# Editing a nanobody against a YhcH/YjgK/YiaL family protein

The target was a YhcH/YjgK/YiaL family protein from Eubacteriales.

Target sequence: MIFSKLNGGDDLSAYPAAIQRALAYLRDTDIMSLELGRHELEGDDMFVNVMDMTTHPMEGSHPEVHKKYIDLMYWPEGGERIGVAPYLGTEPVFEARPENDISLLEDVANECMLVATPGCFGIFFPWDAHRPALMLGDAPATSRKVVVKISMALLAR

Starting nanobody, numbered sequentially along the chain: QVQLQESGGGLVQAGGSLRLSCAASAATFSRYGMGWYRQAPGKERAAAAAAGPRGKTSAADSVKGRFTISRDNAKNTVYLQMNSLKPEDTAVYYCAALNTLENSRFYWGQGTQVTVSS

Folding the sequences together gives this model.
Amino acid sequence: MIFSKLNGGDDLSAYPAAIQRALAYLRDTDIMSLELGRHELEGDDMFVNVMDMTTHPMEGSHPEVHKKYIDLMYWPEGGERIGVAPYLGTEPVFEARPENDISLLEDVANECMLVATPGCFGIFFPWDAHRPALMLGDAPATSRKVVVKISMALLAR
Amino acid sequence: QVQLQESGGGLVQAGGSLRLSCAASAATFSRYGMGWYRQAPGKERAAAAAAGPRGKTSAADSVKGRFTISRDNAKNTVYLQMNSLKPEDTAVYYCAALNTLENSRFYWGQGTQVTVSS
């Protein structure tokens, strides 16, 4: 898991090349001008989901994991809290939808809370269980969010 | 598809108690996160209390110790016990179900009015 600022002090040359391309796209694109939905960057190997995300309470939520894709989340506005925990592969599954590359877990151990604000990005690998879209305060809020899906195949050699 | 029907609102004196009920029509009620939300005139709808399907609960700081959420999965019903009511608790109270599998979709009831007089 990596959590940082898009225009912060990161040395991007230390990141895998596919992640560097995704971050460069986010820096160079007016995200607020994009239509909602899927935008292909490198076919099914890399695409962007543009959404209006509504935050919710932690109760009734589930941590999630993906096998094929890395999630690179970016918040051009608004924000959320995100739970993150190491995925051990033994956690009880609430529901799996392999056709959508997602498994919802019942719960996780060692969950830490990230506070995402505008300009933050988060990178969640297949070994990072994450619980997104949690309210920052006590009210649901809707804001623009993007998730770049990066195939693990782009990282493998 | 979830349909929600609140009941139990009304007028109550400050310091009094009310119990709200929310009946759900969904066969899969036990899979949803359930919550009570409130909206005073001119304000955003805010969470008052929430209950996960496994029984974890929370309450907003403004109502902690006074409001208790509970759920009965056998009856597809969620309750809000409101004690030590204050005039500031006057609002329309909404029951909500959360489905995180459908892009965090909320299903809302029509609301029930609670009015707390001094």
């Amino acid at each position: 898991m990596i959590f940082s600022k898009l225009n912060g002090g990161d040395d991007l040359s230390a990141y895998p090349a596919a992640i560097q391309r995704a971050l460069a796209y986010l820096r160079d694109t007016d995200i607020m001008s994009l239509e909602l939905g899927r935008h292909e960057l490198e076919g099914d190997d890399m695409f962007v989901n543009v959404m209006d995300m509504t935050t919710h309470p932690m109760e009734g939520s589930h941590p999630e994991v993906h096998k094929k894709y890395i999630d690179l989340m970016y918040w051009p506005e608004g924000g959320e809290r995100i739970g993150v925990a190491p995925y051990l592969g033994t956690e009880p599954v609430f529901e799996a939808r392999p056709e959508n590359d997602i498994s919802l877990l019942e719960d996780v151990a060692n969950e830490c809370m990230l506070v995402a604000t505008p300009g933050c990005f988060g990178i969640f690998f297949p070994w990072d269980a994450h619980r997104p879209a949690l309210m920052l305060g006590d009210a649901p809020a809707t804001s623009r969010k993007v998730v770049v899906k990066i195939s693990m195949a782009l990282l493998a050699r | 598809q979830v349909q929600l029907q609140e009941s139990g609102g009304g007028l109550v004196q400050a310091g009094g108690s009310l119990r709200l009920s929310c009946a759900a029509s969904a066969a899969t009620f036990s899979r949803y996160g359930m919550g009570w939300y409130r909206q005073a005139p001119g304000k955003e709808r805010a969470a008052a209390a929430a209950a996960g399907p496994r029984g974890k609960t929370s309450a907003a700081d403004s109502v902690k110790g006074r409001f208790t959420i509970s759920r009965d999965n056998a009856k597809n019903t969620v309750y809000l016990q409101m004690n030590s009511l204050k005039p500031e608790d006057t609002a329309v109270y909404y029951c909500a179900a959360l489905n995180t599998l459908e892009n965090s979709r909320f299903y809302w009831g029509q609301g029930t009015q609670v009015t707390v007089s001094s």

All structures and changes in binding described here were predicted by computer, and none was measured in an experiment.

## T57K

The first mutant put a long, positively charged lysine in place of the binder's T57, a CDR2 residue that only grazed target E59. Predicted affinity was far lower than for the starting design, which remained the baseline. The mutant could not be placed reliably on the target, so crowding by lysine is only a possible explanation.

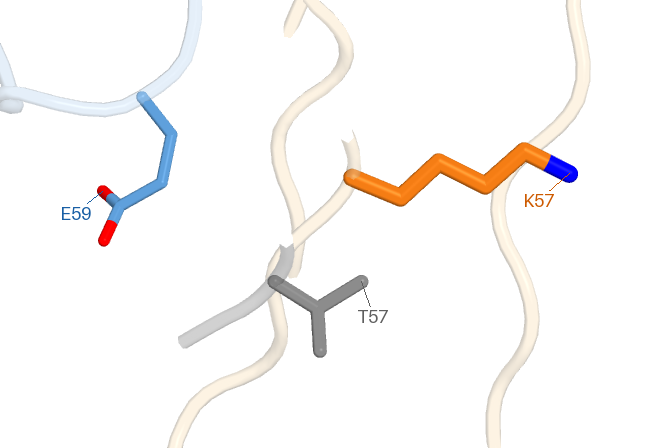
T57K beside target E59, with the old side chain in gray, the new one in orange and target residues in blue. Dashes in these pictures mark polar contacts in a single prediction; a bond that most other predictions lack is treated as absent in the text.

## S58A

Next door, binder S58 lay against target E59 and formed a hydrogen bond with it. Removing its hydroxyl by an edit to alanine was expected to hurt badly. No dependable binding arrangement emerged, suggesting that the hydrogen bond helped to position CDR2.

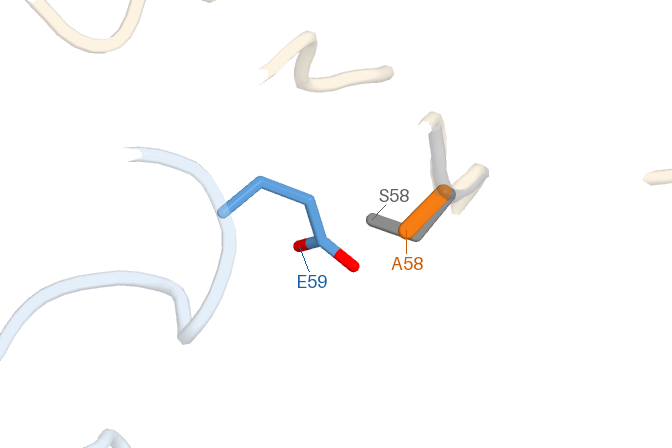
S58A, laid onto the baseline pose, with target E59.

## A50K

Lysine replaced binder A50, whose methyl group rested against target P57 and E59. The modelled interface deteriorated sharply, and the binder's placement became uncertain. Although lysine can pair with glutamate, this spot probably had too little room for it.

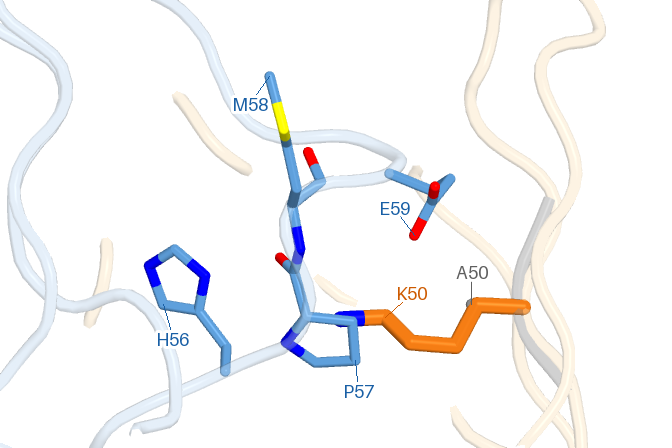
A50K, superimposed on the baseline pose, with target H56, P57, M58 and E59.

## F106W

In CDR3, binder F106 touched target T54, H56 and P140. The mutant carrying the larger tryptophan came out far behind in the prediction. It gave no trustworthy complex, perhaps because the double ring did not fit the space that phenylalanine occupied.

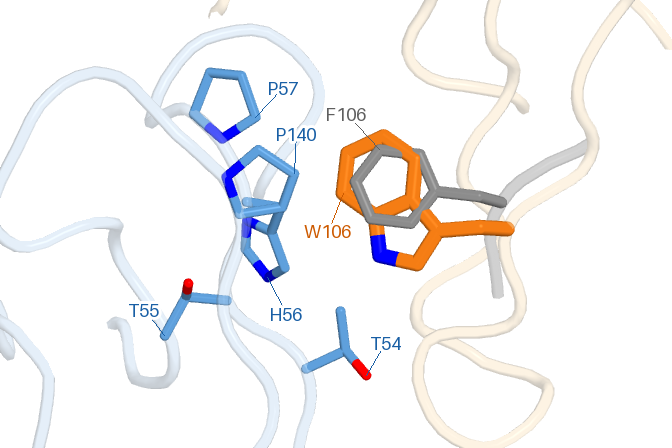
F106W with target T54, T55, H56, P57 and P140.

## T57S

Binder T57, at the edge of target E59, was changed to serine, which keeps the hydroxyl but lacks the methyl group. Predicted affinity was higher, and T57S became the baseline.

Serine still only brushed E59. Elsewhere, binder T100 gained contact with target H56, while binder R31 lost contact with target F94. The local contacts do not explain the gain, though the serine and lysine results together suggest a preference for a small side chain.

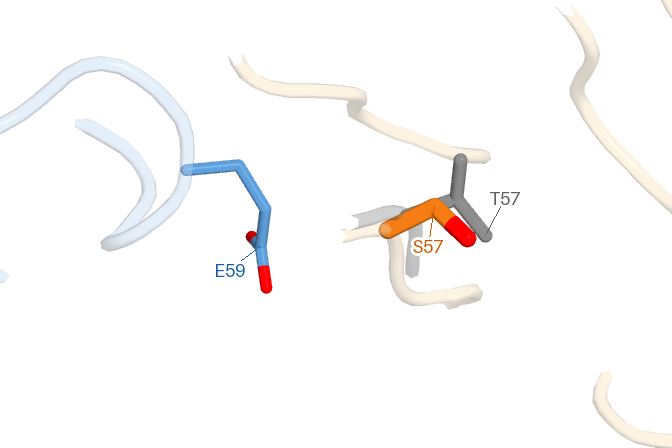
T57S next to target E59.

## T100M

Binder T100 in CDR3, now lying against target H56 and S61, was exchanged for methionine. This edit was expected to hurt greatly. With no reliable complex to inspect, one can only infer that a long, nonpolar chain suited this polar patch less well than compact threonine.

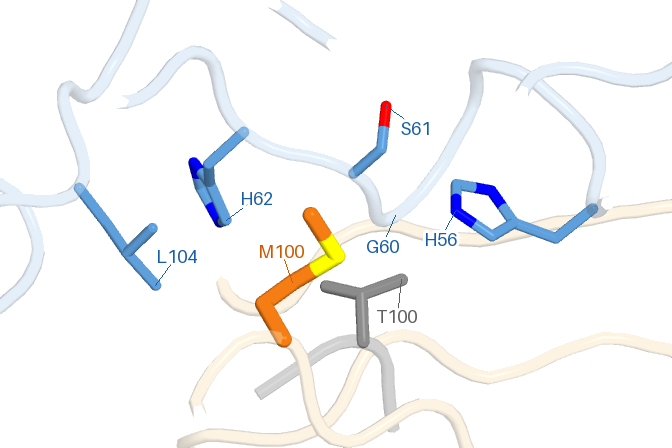
T100M among target H56, G60, S61, H62 and L104.

## R54S

The binder's R54 in CDR2 leaned on target E106 and formed a salt bridge with it. With serine there, predicted affinity was much lower, and the binder had no well-defined placement. Serine lacks both arginine's reach and its charge, so loss of the salt bridge was a likely cause.

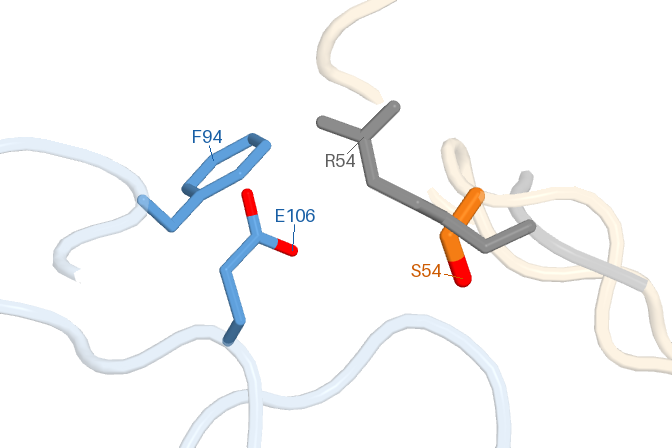
R54S with target F94 and E106.

## S104H

Histidine replaced binder S104, a CDR3 residue hydrogen-bonded to target H56. The modelled interface improved greatly, and the edit was carried forward to give a T57S/S104H baseline.

H104 retained a hydrogen bond to H56 while nestling against target M53, H56, P132 and A133. Its ring offers both polar nitrogens and a flat face, so it probably filled space that serine had left empty without giving up the polar link. Shifts elsewhere may also have contributed: binder P53 and R54 met target F94, and binder L101 reached target E95, although binder T100 lost its contact with H56.

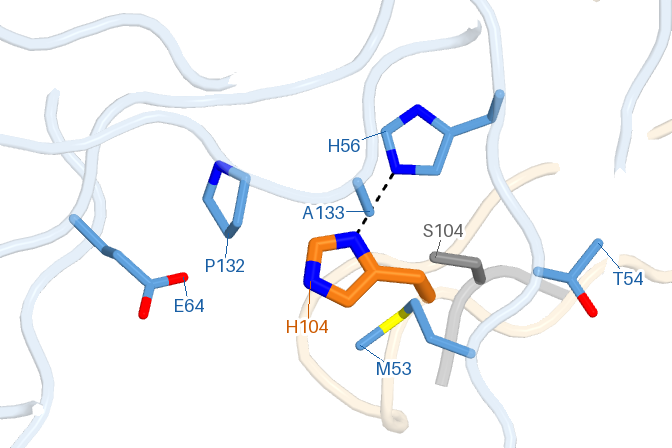
S104H with target M53, T54, H56, E64, P132 and A133.

## N103Q

The neighboring binder residue, N103, made only glancing contact with target M51, D52 and M53. Lengthened by one methylene to glutamine, it gave a mutant that came out behind in the prediction.

Q103 skimmed only M53. Binder F106 lost target P140, while binder R31 regained target F94. The longer side chain may have nudged CDR3 without making a firm contact of its own.

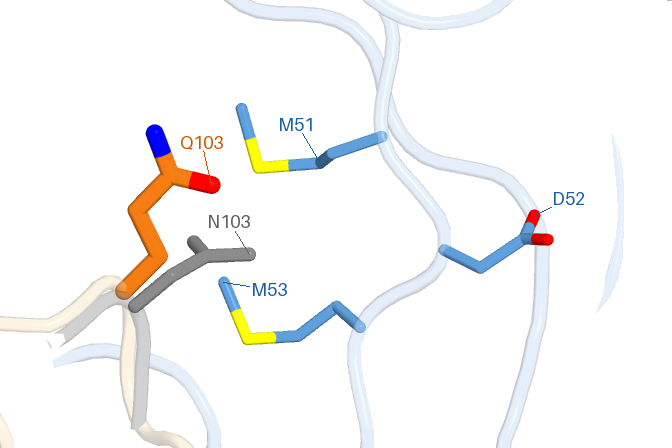
N103Q alongside target M51, D52 and M53.

## G52T

Binder G52 in CDR2, just within reach of target E59 and G60, became threonine. The modelled interface deteriorated severely, leaving no credible binding geometry. Glycine permits close approach and unusual backbone angles, and a branched side chain could have prevented either.

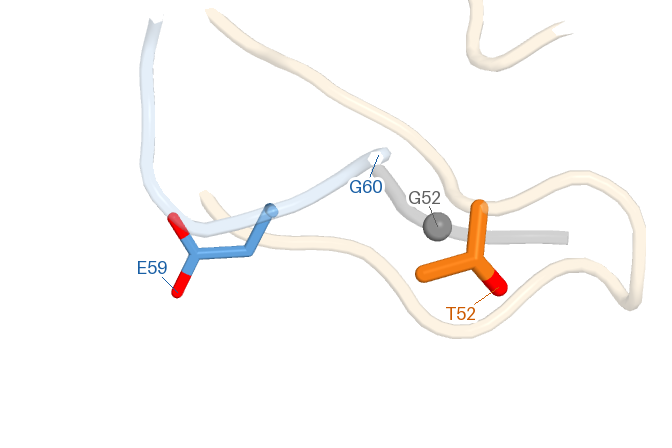
G52T near target E59 and G60.

## R54W

In this baseline, binder R54 lay against target F94 as well as its salt-bridge partner, target E106. An edit to tryptophan was expected to hurt considerably. The prediction did not settle on a convincing complex. An aromatic ring might in principle stack on F94, but it apparently could not stand in for the flexible, charged arginine.

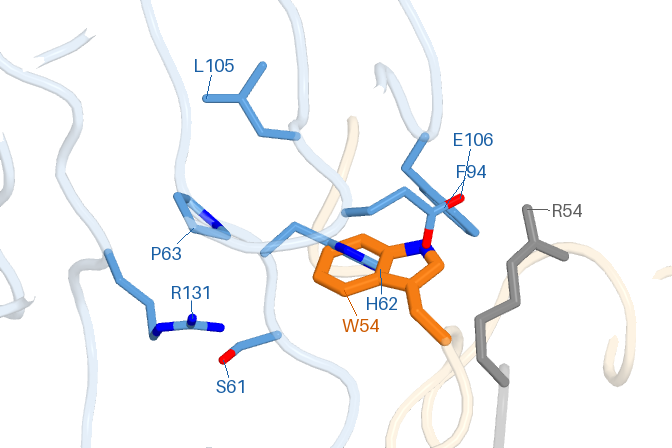
R54W, overlaid on the baseline pose, with target S61, H62, P63, F94, L105, E106 and R131.

## L98M

Methionine replaced binder L98, which rested on target H56 from CDR3. Predicted affinity was lower. M98 touched the same histidine, so the contacts leave the difference unexplained. Possibly the branched, less flexible leucine matched the surface better.

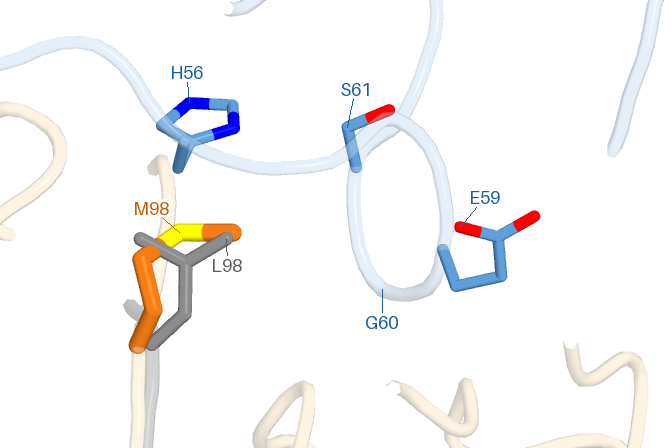
L98M with target H56, E59, G60 and S61.

## K56Y

Binder K56 in CDR2 formed a salt bridge with target D107. When tyrosine took its place, the modelled interface deteriorated. Y56 merely grazed target E59, and binder L101 lost a contact with target I102. The neutral ring seems to have offered little in return for the lost charge pair.

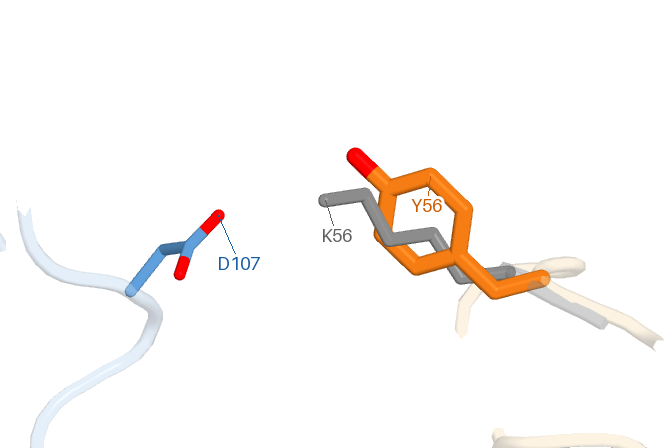
The binder edit K56Y beside target D107.

## F106W on the T57S/S104H baseline

Tryptophan was tried again at binder F106, which still touched target T54, H56 and P140. This mutant, too, came out far behind in the prediction.

Here the new contacts could be read: W106 kept T54 and H56 but met target P57 instead of P140. That shift is consistent with a ring too bulky to sit where phenylalanine did.

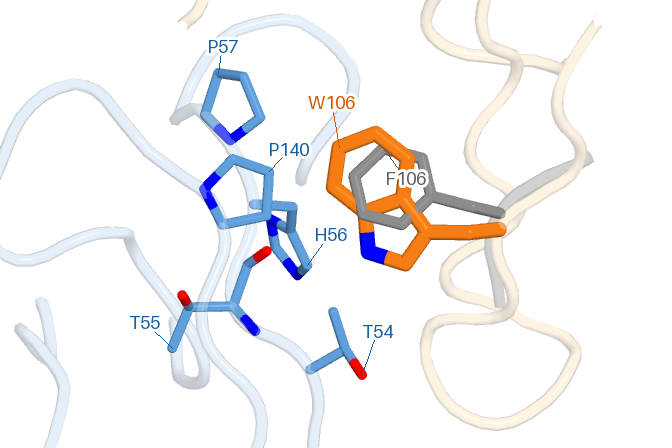
F106W in the T57S/S104H background, with target T54, T55, H56, P57 and P140.

## R54N

Asparagine, short and neutral, replaced binder R54 at its contact with target F94 and E106. Predicted affinity was lower, and N54 held no consistent contact with the target. Taken with serine and tryptophan, this suggested that the position needed length and positive charge, which neither polarity nor bulk alone could supply.

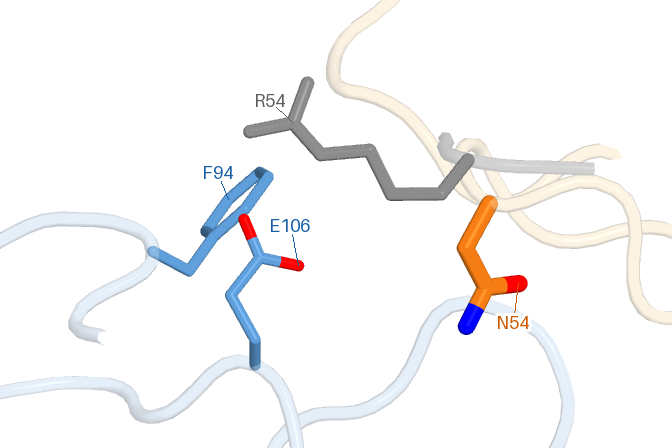
R54N with target F94 and E106.

## L98Y

Binder L98, against target H56, was next changed to tyrosine. The modelled interface deteriorated markedly.

Yet Y98 touched target H56, P57 and G60 and hydrogen-bonded to the backbone of target E59. Binder W108 also reached target P140, while binder T100 lost target S61. The large ring may have won its new contacts by disturbing the fit of CDR3. As with methionine, leucine's shape appeared preferable.

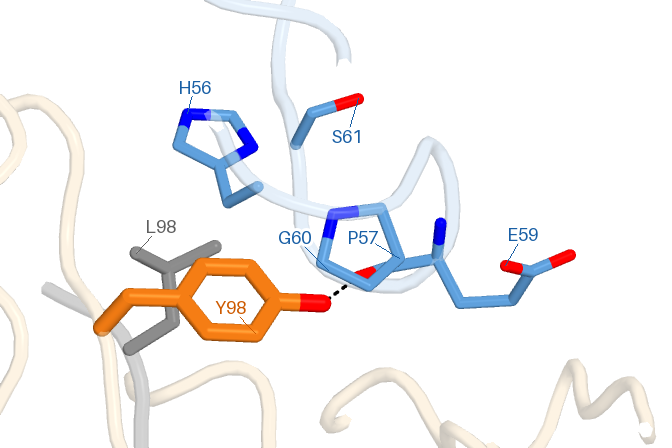
L98Y among target H56, P57, E59, G60 and S61.

## F106L

Leucine, smaller but still hydrophobic, replaced binder F106 against target T54, H56 and P140. Predicted affinity was about the same, and the baseline kept phenylalanine.

L106 touched only H56. The aromatic ring and its other contacts therefore seemed dispensable, and the position appeared to tolerate a smaller side chain much better than a larger one.

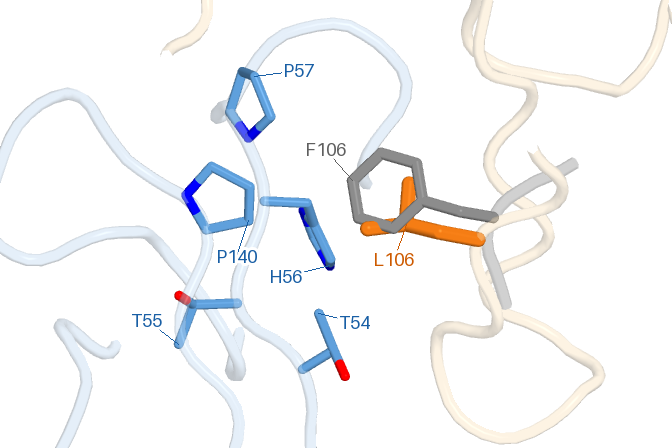
F106L with target T54, T55, H56, P57 and P140.

## The final design: T57S/S104H

The best design overall was T57S/S104H. Its predicted affinity was far higher than that of the starting nanobody, though its interface was modelled with only moderate confidence.

Final sequence: QVQLQESGGGLVQAGGSLRLSCAASAATFSRYGMGWYRQAPGKERAAAAAAGPRGKSSAADSVKGRFTISRDNAKNTVYLQMNSLKPEDTAVYYCAALNTLENHRFYWGQGTQVTVSS

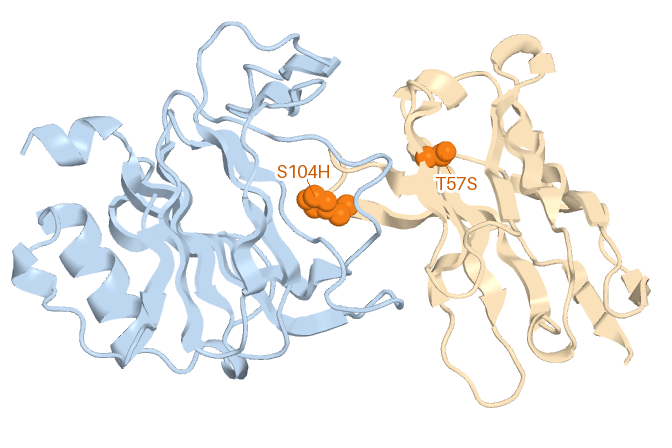
The final complex, with the target in pale blue, the binder in pale orange and the T57S/S104H side chains as orange spheres.

## What the predictions favored against this target

In CDR3, the predictions favored a close fit around target H56: histidine at binder position 104 for packing and hydrogen bonding, leucine at 98, and phenylalanine or leucine at 106. Compact threonine was preferred to methionine at 100, beside target S61.

In CDR2, they favored partners for the target's acidic residues, with binder R54 paired to target E106, binder K56 to target D107, and the hydroxyl of binder S58 to target E59. Small residues were preferred at binder positions 50, 52 and 57.

Other modelled contacts were never tested by an edit. These included the salt bridge from binder R31 to target E95, binder L101 against target E95, R97, I102 and L104, and the binder's framework residues Y37, E44, A46 and A47 along target P57, M135 and D138 to P140.

The predictions argued against removing the CDR2 charges or the S58 hydroxyl, enlarging the small CDR2 residues, lengthening the binder's side chains at 98, 100 or 103, and placing tryptophan at 106. Among the edits tried, added bulk was expected to help only at binder position 104, where it brought new packing while preserving a hydrogen bond.